Mutating a minibinder against ATP synthase subunit delta

The starting design was a 94-residue minibinder directed at ATP synthase subunit delta from Flavobacteriales. All structures and outcomes here came from computational prediction rather than measurement, and real binding may differ.

Target sequence: MIKQVAAIRYAKAYFAHCQYTNSTEEVVIESENLIEILSNNSNLYKTLKNKIVPNQTKKKILLSICGNVSENLESFIEMLVRKNRLDLFNDILNQFIELYKTSSGIETCYLTSAHKTTSNIEENLRFLIKKITKNKIKIINIVDKDLIGGFIIKVGDVQFDNSVSSTLSKLKTTLKKENTFI

Starting design: MSDEERLRELLRRHLPRMSGAEIERAVRELYRELSQLPPQPREAAIAMFKAYLEDDDDDDDDDDDDDDDDEEEADVRVMLNFLSLFRRQIRRRQ

Predicted structure:
């Protein structure tokens, strides 16, 4: 619980720094690569969490596996090493990517229906959501033939399982309640 | 409250082993770098310093280095290095 709060704080602060240096896209790509490396290298991940390993050794191992990193990321890693927080590295990178997705204004809307929707239906949904939020919407239609009728709309962490009008009313309420800053 | 006063309070709260004179020197150095930033980047820098300094986890650092005062001065040096990089990158990009 406290570790997730610290990870969010670091990620928010680092993201703001990257915005002012116009480096967010570069750092997002780096972060995605690093997360993949960590997910495929459990020994590296365990080493980062091991309290016995000296912090400078953790940094050396991390950089030897990851290769060149940007000046921004290297400076940030130095701060984490100084505070013994390389155990949060993976969480911070994931939070950074989530901040980037939110700041880019693109939300993915999963539309599950018994049959593939027409472009007319997608256009109407996009139009109604656009009136509610300034975010751009990417619609992914998932066909589930076991769905008897109606549809399921999932946007972010919120899921609606009803008719289009009822679901859009619930989305409108949810989106007004969740501003982008919390 | 001014940005200088915010830095002073932040350092006093989180670097208690530094003397008042050391705190004032650190504030002066940090504020000199911070004041060269436009207002919005200053807020980002202060937020980073808060995240860094408020990360006071009770997990033991079992390293006994005999230089605890130097450890807090190292914190100030890390923050200064961050500001120097931040300023350089904003100047280059803006």
């Amino acid at each position: 619980m406290i570790k997730q709060v610290a990870a969010i704080r670091y990620a928010k602060a680092y993201f703001a720094h990257c915005q002012y240096t116009n480096s967010t896209e570069e750092v997002v790509i780096e972060s995605e690569n690093l997360i993949e490396i960590l997910s495929n290298n459990s020994n590296l991940y365990k080493t980062l969490k091991n309290k016995i390993v000296p912090n400078q050794t953790k940094k050396k191992i991390l950089l030897s596996i990851c290769g060149n990193v940007s000046e921004n990321l290297e400076s940030f890693i130095e701060m984490l090493v100084r505070k013994n927080r390389l155990d949060l590295f993976n969480d911070i990178l994931n939070q950074f990517i989530e901040l980037y997705k939110t700041s880019s204004g693109i939300e993915t809307c999963y539309l599950t229906s018994a049959h593939k929707t027409t472009s007319n239906i997608e256009e109407n949904l996009r139009f109604l959501i656009k009136k509610i939020t300034k975010n751009k919407i990417k619609i992914i239609n998932i066909v589930d033939k076991d769905l008897i009728g109606g549809f399921i709309i999932k946007v972010g962490d919120v899921q609606f399982d009803n008719s289009v009008s009822s679901t859009l009313s619930k989305l409108k309420t949810t989106l007004k309640k969740e501003n982008t800053f919390i | 409250m001014s940005d200088e006063e915010r830095l002073r309070e932040l350092l006093r709260r989180h670097l208690p082993r530094m003397s008042g004179a050391e705190i004032e020197r650190a504030v002066r150095e940090l504020y000199r770098e911070l004041s060269q930033l436009p207002p919005q980047p200053r807020e980002a820098a202060i937020a980073m310093f808060k995240a860094y300094l408020e990360d006071d986890d009770d997990d033991d650092d079992d390293d006994d280095d005999d230089d605890d005062d130097d450890e807090e001065e190292a914190d100030v040096r890390v923050m200064l290095n961050f500001l120097s990089l931040f300023r350089r990158q904003i100047r280059r990009r803006q």

The binder laid its third and fourth helices across a mostly helical face of the target. In the middle, binder M48 rested against target A13, Y14, F76 and M79, with binder F82 nearby on target H17 and M79. At one end, several binder side chains gathered around target Y20 and T21. At the other, acidic binder residues, some from a long aspartate-rich loop, paired with target R9, R82 and R85. Each variant was compared with its parent, the best design up to that point. Mutations always refer to the binder.

Q40E left predicted binding about the same. Glutamine and glutamate both lay against target Y20 from helix 3, so this contact seemed indifferent to the added charge. The parent was kept.

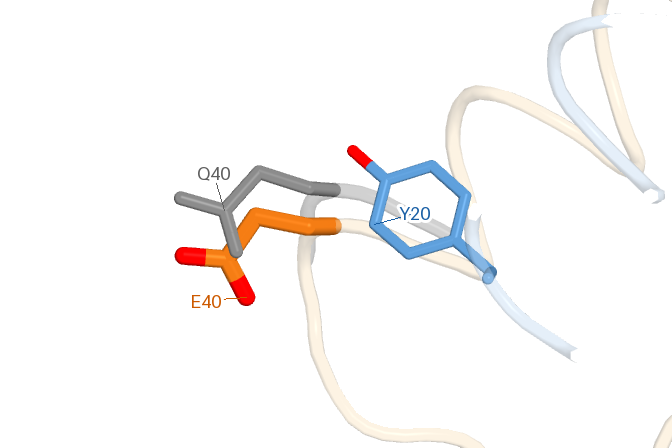
Q40E beside target Y20, with the old side chain in gray, the new one in orange and target residues in blue. Dashes in these pictures mark polar contacts in a single prediction; the text goes by what most predictions agree on, which may be fewer bonds.

P41I came out behind in the prediction and was dropped. The helix 3 proline had leaned on target Y20, and with isoleucine the binder could not be placed reliably. Proline's compact ring may have suited the tyrosine, or its rigid backbone may have helped shape the helix.

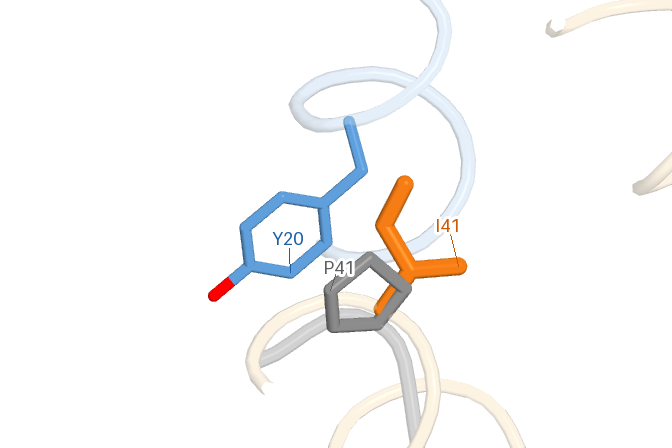
P41I and target Y20.

F82K was computed to be unfavorable and was discarded. The helix 4 phenylalanine had covered target H17 and M79, whereas the lysine variant had no dependable binding position. A flexible, charged side chain was probably a poor substitute for an aromatic ring on this largely nonpolar patch.

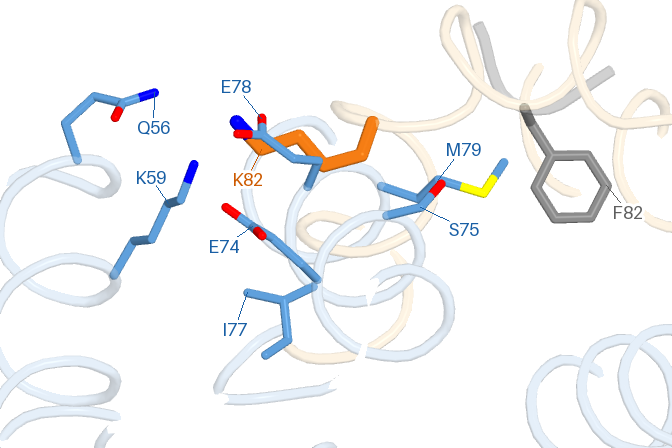
F82K laid onto the parent's pose, with target residues including E74, S75, E78 and M79.

L85R+Q89Y made little difference to predicted binding. In helix 4, position 85 moved its contact from target E71 to S75. The tyrosine preserved the glutamine's contact with target T21 and hydrogen bond to N72, and also reached S23. Meanwhile binder F86 and I90 lost touch with target Y20, so gains and losses may have cancelled. Neither mutation was kept.

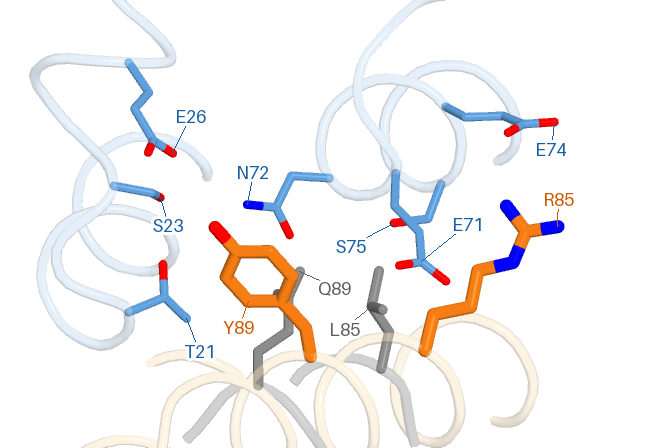
L85R+Q89Y among target T21, S23, E71, N72 and S75.

A74N was neutral in the prediction. Both residues only grazed target R82 from helix 4, and the new amide found no hydrogen-bonding partner on the target. The parent stood.

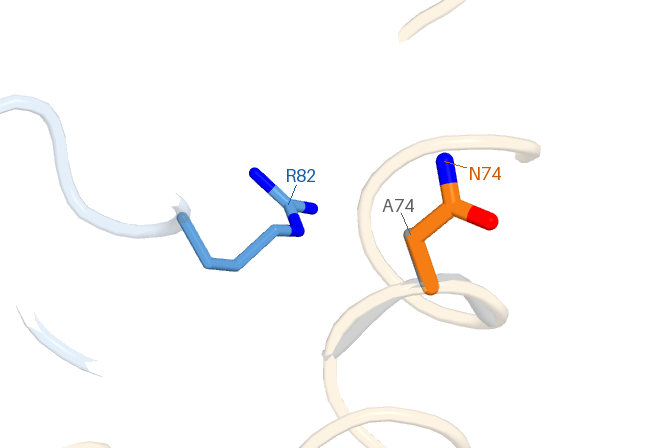
A74N near target R82, with the old binder laid onto the new pose.

For P41W+E72D+L85H, predicted binding was weaker, and the set was rejected. In the parent, binder P41 met target Y20, binder L85 met target E71, and binder E72 just brushed target R82. The variant's placement was too uncertain to read new contacts. Replacing the proline had already been costly alone, which made P41W a suspect, though the mutations were not separated.

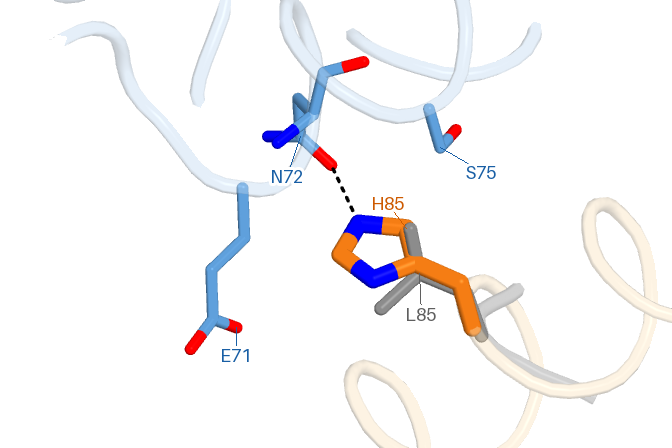
L85H with target E71, N72 and S75.

D57G+D58E came out ahead in the prediction and became the parent. In the acidic loop, glycine gave up the salt bridge from binder D57 to target R85. Position 58, previously without a consistent partner, now formed a salt bridge with target K3, although it also approached the like-charged target D87. Glutamate's longer reach or glycine's flexibility could have helped.

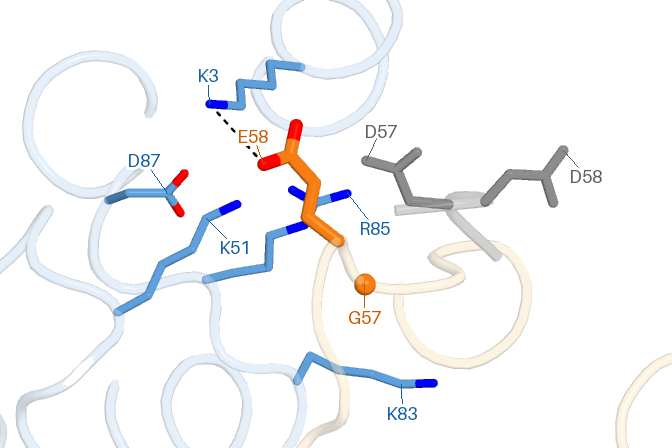
D57G+D58E with target K3, K83, R85 and D87, the old binder laid onto the new pose.

A74G+D75K+F82M fell far behind in the prediction, and no trustworthy pose emerged. These helix 4 mutations put a positive charge where binder D75 had paired with target R82, removed the ring lying on target H17 and M79, and added a helix-loosening glycine at a marginal contact. Any of these could have contributed, and none was retained.

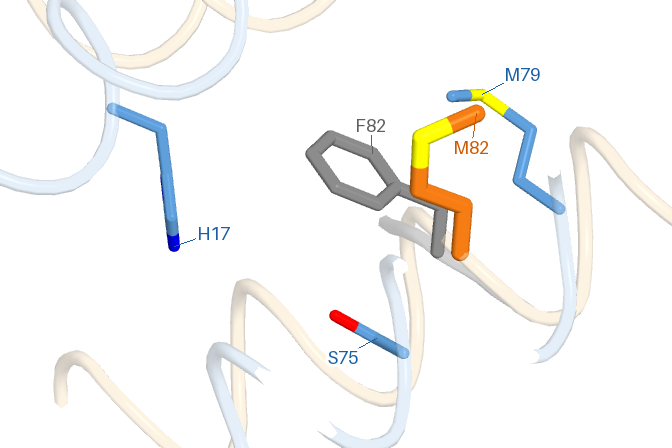
F82M with target H17, S75 and M79.

D59G left the prediction essentially unchanged. The loop aspartate had touched target K51 and hydrogen-bonded to N84, while glycine made no lasting contact. Those interactions apparently added little, as might be expected at a flexible, exposed edge. The parent kept D59.

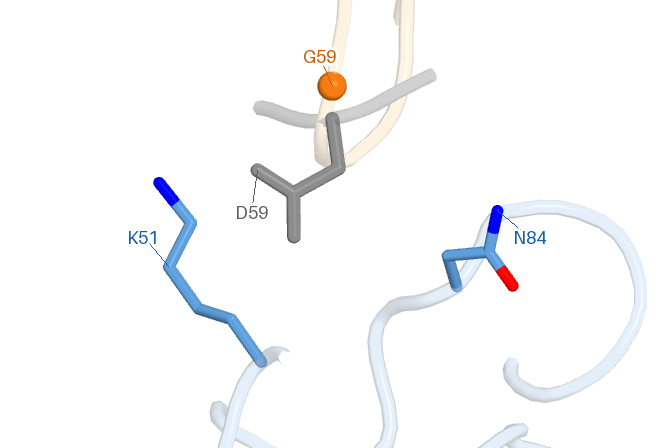
D59G near target K51 and N84.

Predicted binding was weaker for P41A+F86M, which was set aside. Alanine still met target Y20. In helix 4, however, methionine reached only target H17, where phenylalanine had spanned H17, Y20 and T21. The reduced coverage offered one explanation, and the loss of the proline offered another.

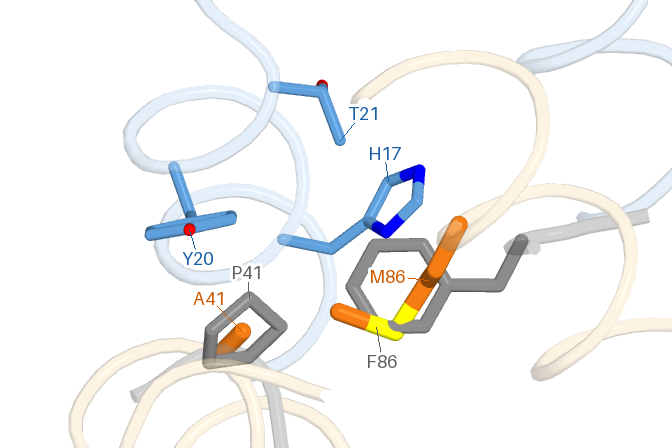
P41A+F86M with target H17, Y20 and T21.

D55Y was computed to be strongly unfavorable and was rejected. This aspartate, at the start of the loop, had hydrogen-bonded to target Y10, formed a salt bridge with target R85 and made a backbone hydrogen bond with target K83. With tyrosine, the binder's position became uncertain. A bulky neutral ring could not supply the salt bridge and probably fitted poorly where a short carboxylate had sat.

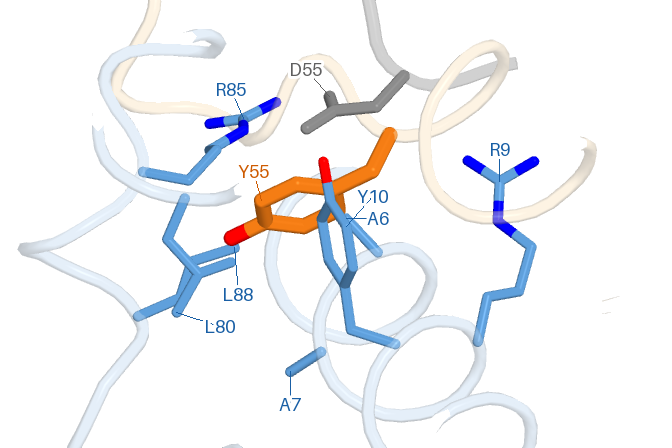
D55Y laid onto the parent's pose, with target residues including A6, R9, Y10 and R85.

E54M+F86L+R93E came out behind in the prediction and was not pursued. The parent had a salt bridge from binder E54 to target R9, the binder F86 ring across target H17, Y20 and T21, and a hydrogen bond from binder R93 to the target T21 backbone. The variant could not be positioned with confidence, leaving the cause unresolved, although it was another setback involving loss of the F86 ring.

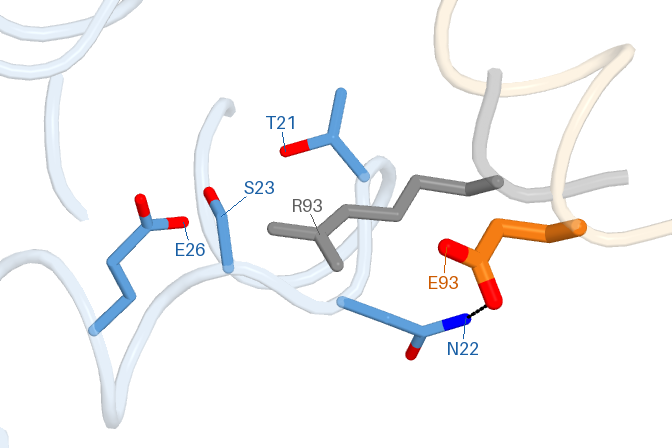
R93E with target T21, N22, S23 and E26.

With F82Y, predicted binding was stronger, and the mutation was carried forward. Tyrosine kept the ring against target H17 and M79 and added a hydrogen bond to H17. Unlike lysine, it supplied a polar group while preserving the aromatic surface, which probably explained the gain. Elsewhere, binder E58 lost both its salt bridge to target K3 and its proximity to target D87, suggesting that the loop's contacts were changeable.

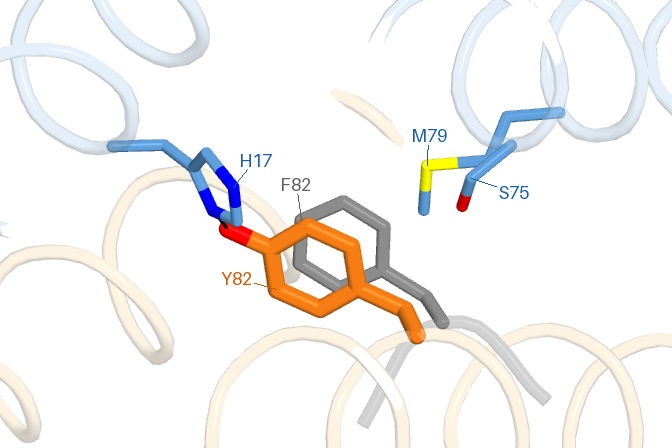
F82Y with target H17, S75 and M79.

M48L+D55E+F86K was much weaker in predicted binding and was discarded, with no reliable pose to inspect. Branched leucine replaced the methionine fitted among target A13, Y14, F76 and M79. Glutamate lengthened the acid held by target Y10 and R85, and lysine replaced the ring over target H17, Y20 and T21. Two of these mutations looked conservative, but well-connected positions may demand a particular shape. The individual costs remained unknown.

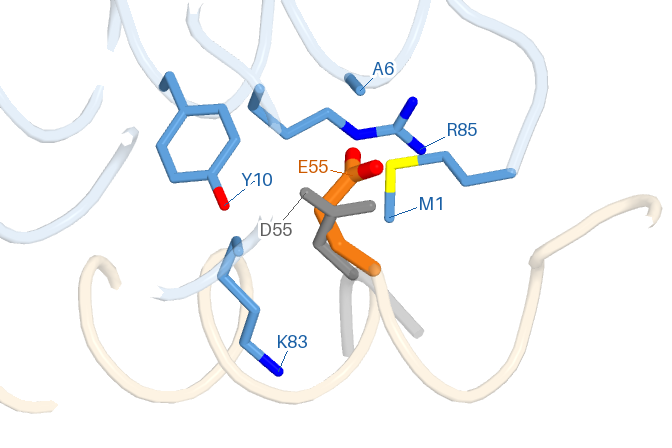
D55E laid onto the parent's pose, with target residues including Y10, K83 and R85.

L53M+E54D was computed to be unfavorable, and the parent was retained. At the end of helix 3, position 53 still only skimmed target K83, and the shorter acid at 54 still paired with target R9. Binder A74 lost a contact with target R82, but the contacts did not clearly explain the result.

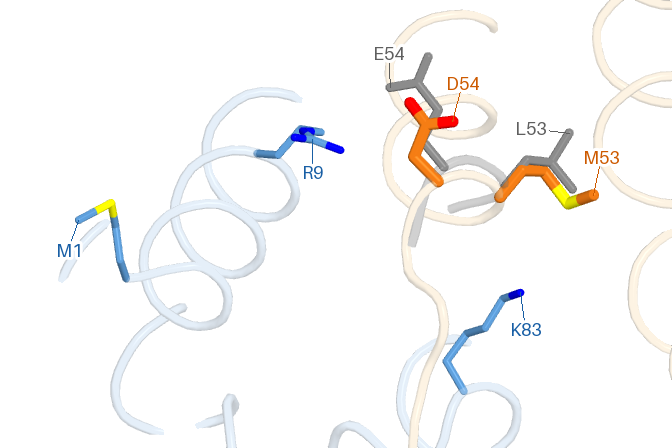
L53M+E54D with target M1, R9 and K83.

E54L+L85R+R93Q came out ahead in the prediction and was adopted. Leucine traded the salt bridge with target R9 for a nonpolar contact, presumably along the arginine's carbon chain. Position 85 again shifted from target E71 to S75, and binder Q89 now reached target E71. At the end of helix 4, R93 had by this stage merely touched target T21, whereas glutamine hydrogen-bonded to the T21 backbone and to target N22. The credit could not be divided, but the R9 salt bridge was evidently dispensable in this combination.

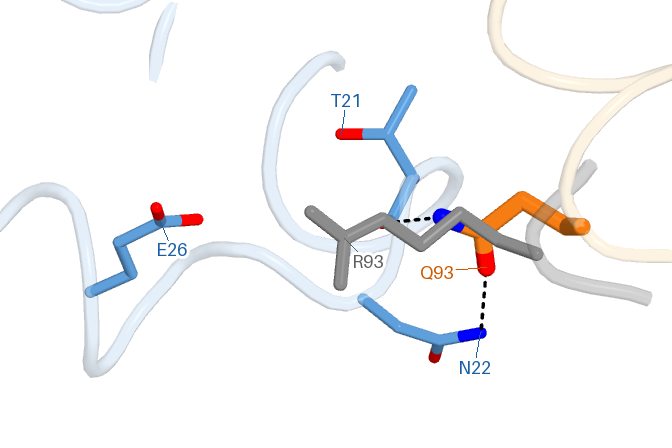
R93Q with target T21, N22 and E26.

Q89M was computed to be favorable and joined the parent. The helix 4 glutamine had hydrogen-bonded to target H17 and N72 while touching T21 and E71. Methionine lay against the same residues without those bonds. Filling this space with a flexible nonpolar chain may have been worth more than hydrogen bonds that competed with water.

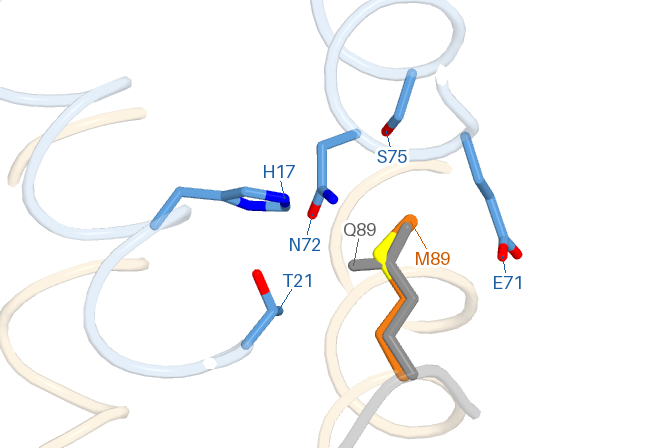
Q89M among target H17, T21, E71, N72 and S75.

Q40G+A47M+V78G gave stronger predicted binding and was accepted. In helix 3, A47 had scarcely reached target A13, but methionine extended across target K12, A13 and A16. The glycines gave up most of the contact of binder Q40 with target Y20, and of binder V78 with target M79 and R82. The surroundings also shifted: binder D75 moved its salt bridge from target R82 to K83, and binder D55 settled against K83. Binder Y52 lost its contact with target R82 and binder E71 its backbone hydrogen bond there, while binder N81 gained a contact. The added methionine surface was a plausible source of the gain, though it was never tried alone.

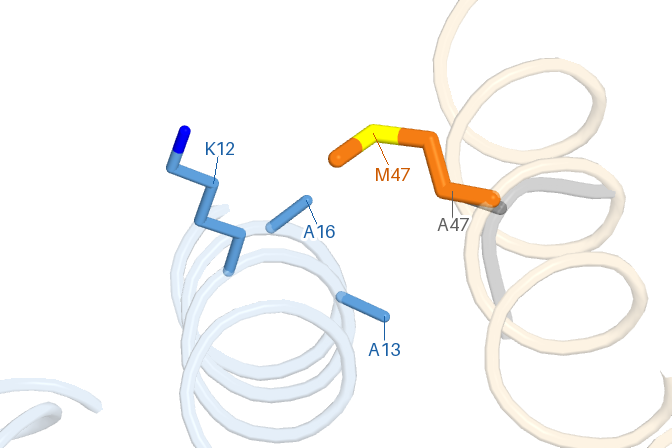
A47M with target K12, A13 and A16.

That variant was the best design overall. It carried Q40G+A47M+E54L+D57G+D58E+V78G+F82Y+L85R+Q89M+R93Q, came out far ahead of the start in the prediction, and had a confidently modelled interface.

Final design: MSDEERLRELLRRHLPRMSGAEIERAVRELYRELSQLPPGPREAAIMMFKAYLLDDGEDDDDDDDDDDDDEEEADVRGMLNYLSRFRRMIRRQQ

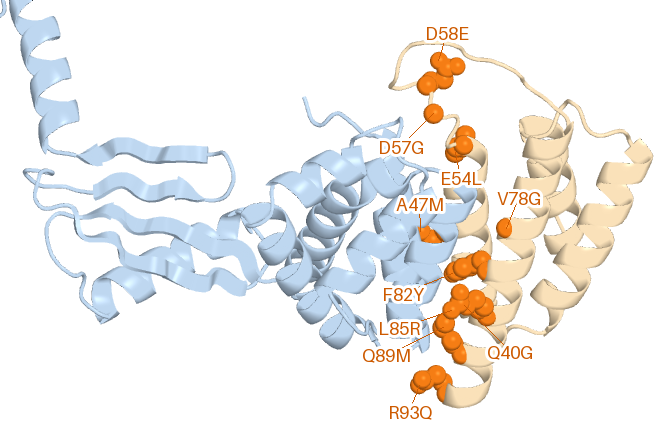
The final complex, with the target in pale blue, the binder in pale orange and side chains that differ from the start as orange spheres.

Taken together, the predictions favored a nonpolar center over target A13, Y14, A16, F76 and M79, supplied by binder A44, M47 and M48. Beside it they favored an aromatic ring at binder 82, preferably a tyrosine able to hydrogen-bond to target H17, and methionine at 89 against target T21, E71 and N72. At the target Y20 and T21 end, they favored keeping binder P41 and F86, although F86 was only ever replaced alongside other residues. Binder Q93 added hydrogen bonds at that rim.

On the basic side of the site, the predictions favored a short acid at binder 55, engaging target Y10 and R85. Other charge pairs in the final model linked binder D75 to target K83, binder D60 to target K51, binder R85 to target E74 and binder R92 to target E71, but their individual worth was not established. Binder positions 40, 59 and 74 tolerated the single substitutions tried. The clearest things to avoid were a bulky ring at binder 55, lysine at 82 and replacement of the proline at 41, with further caution about combinations that removed the F86 ring, altered M48 or reversed the charge at binder 75.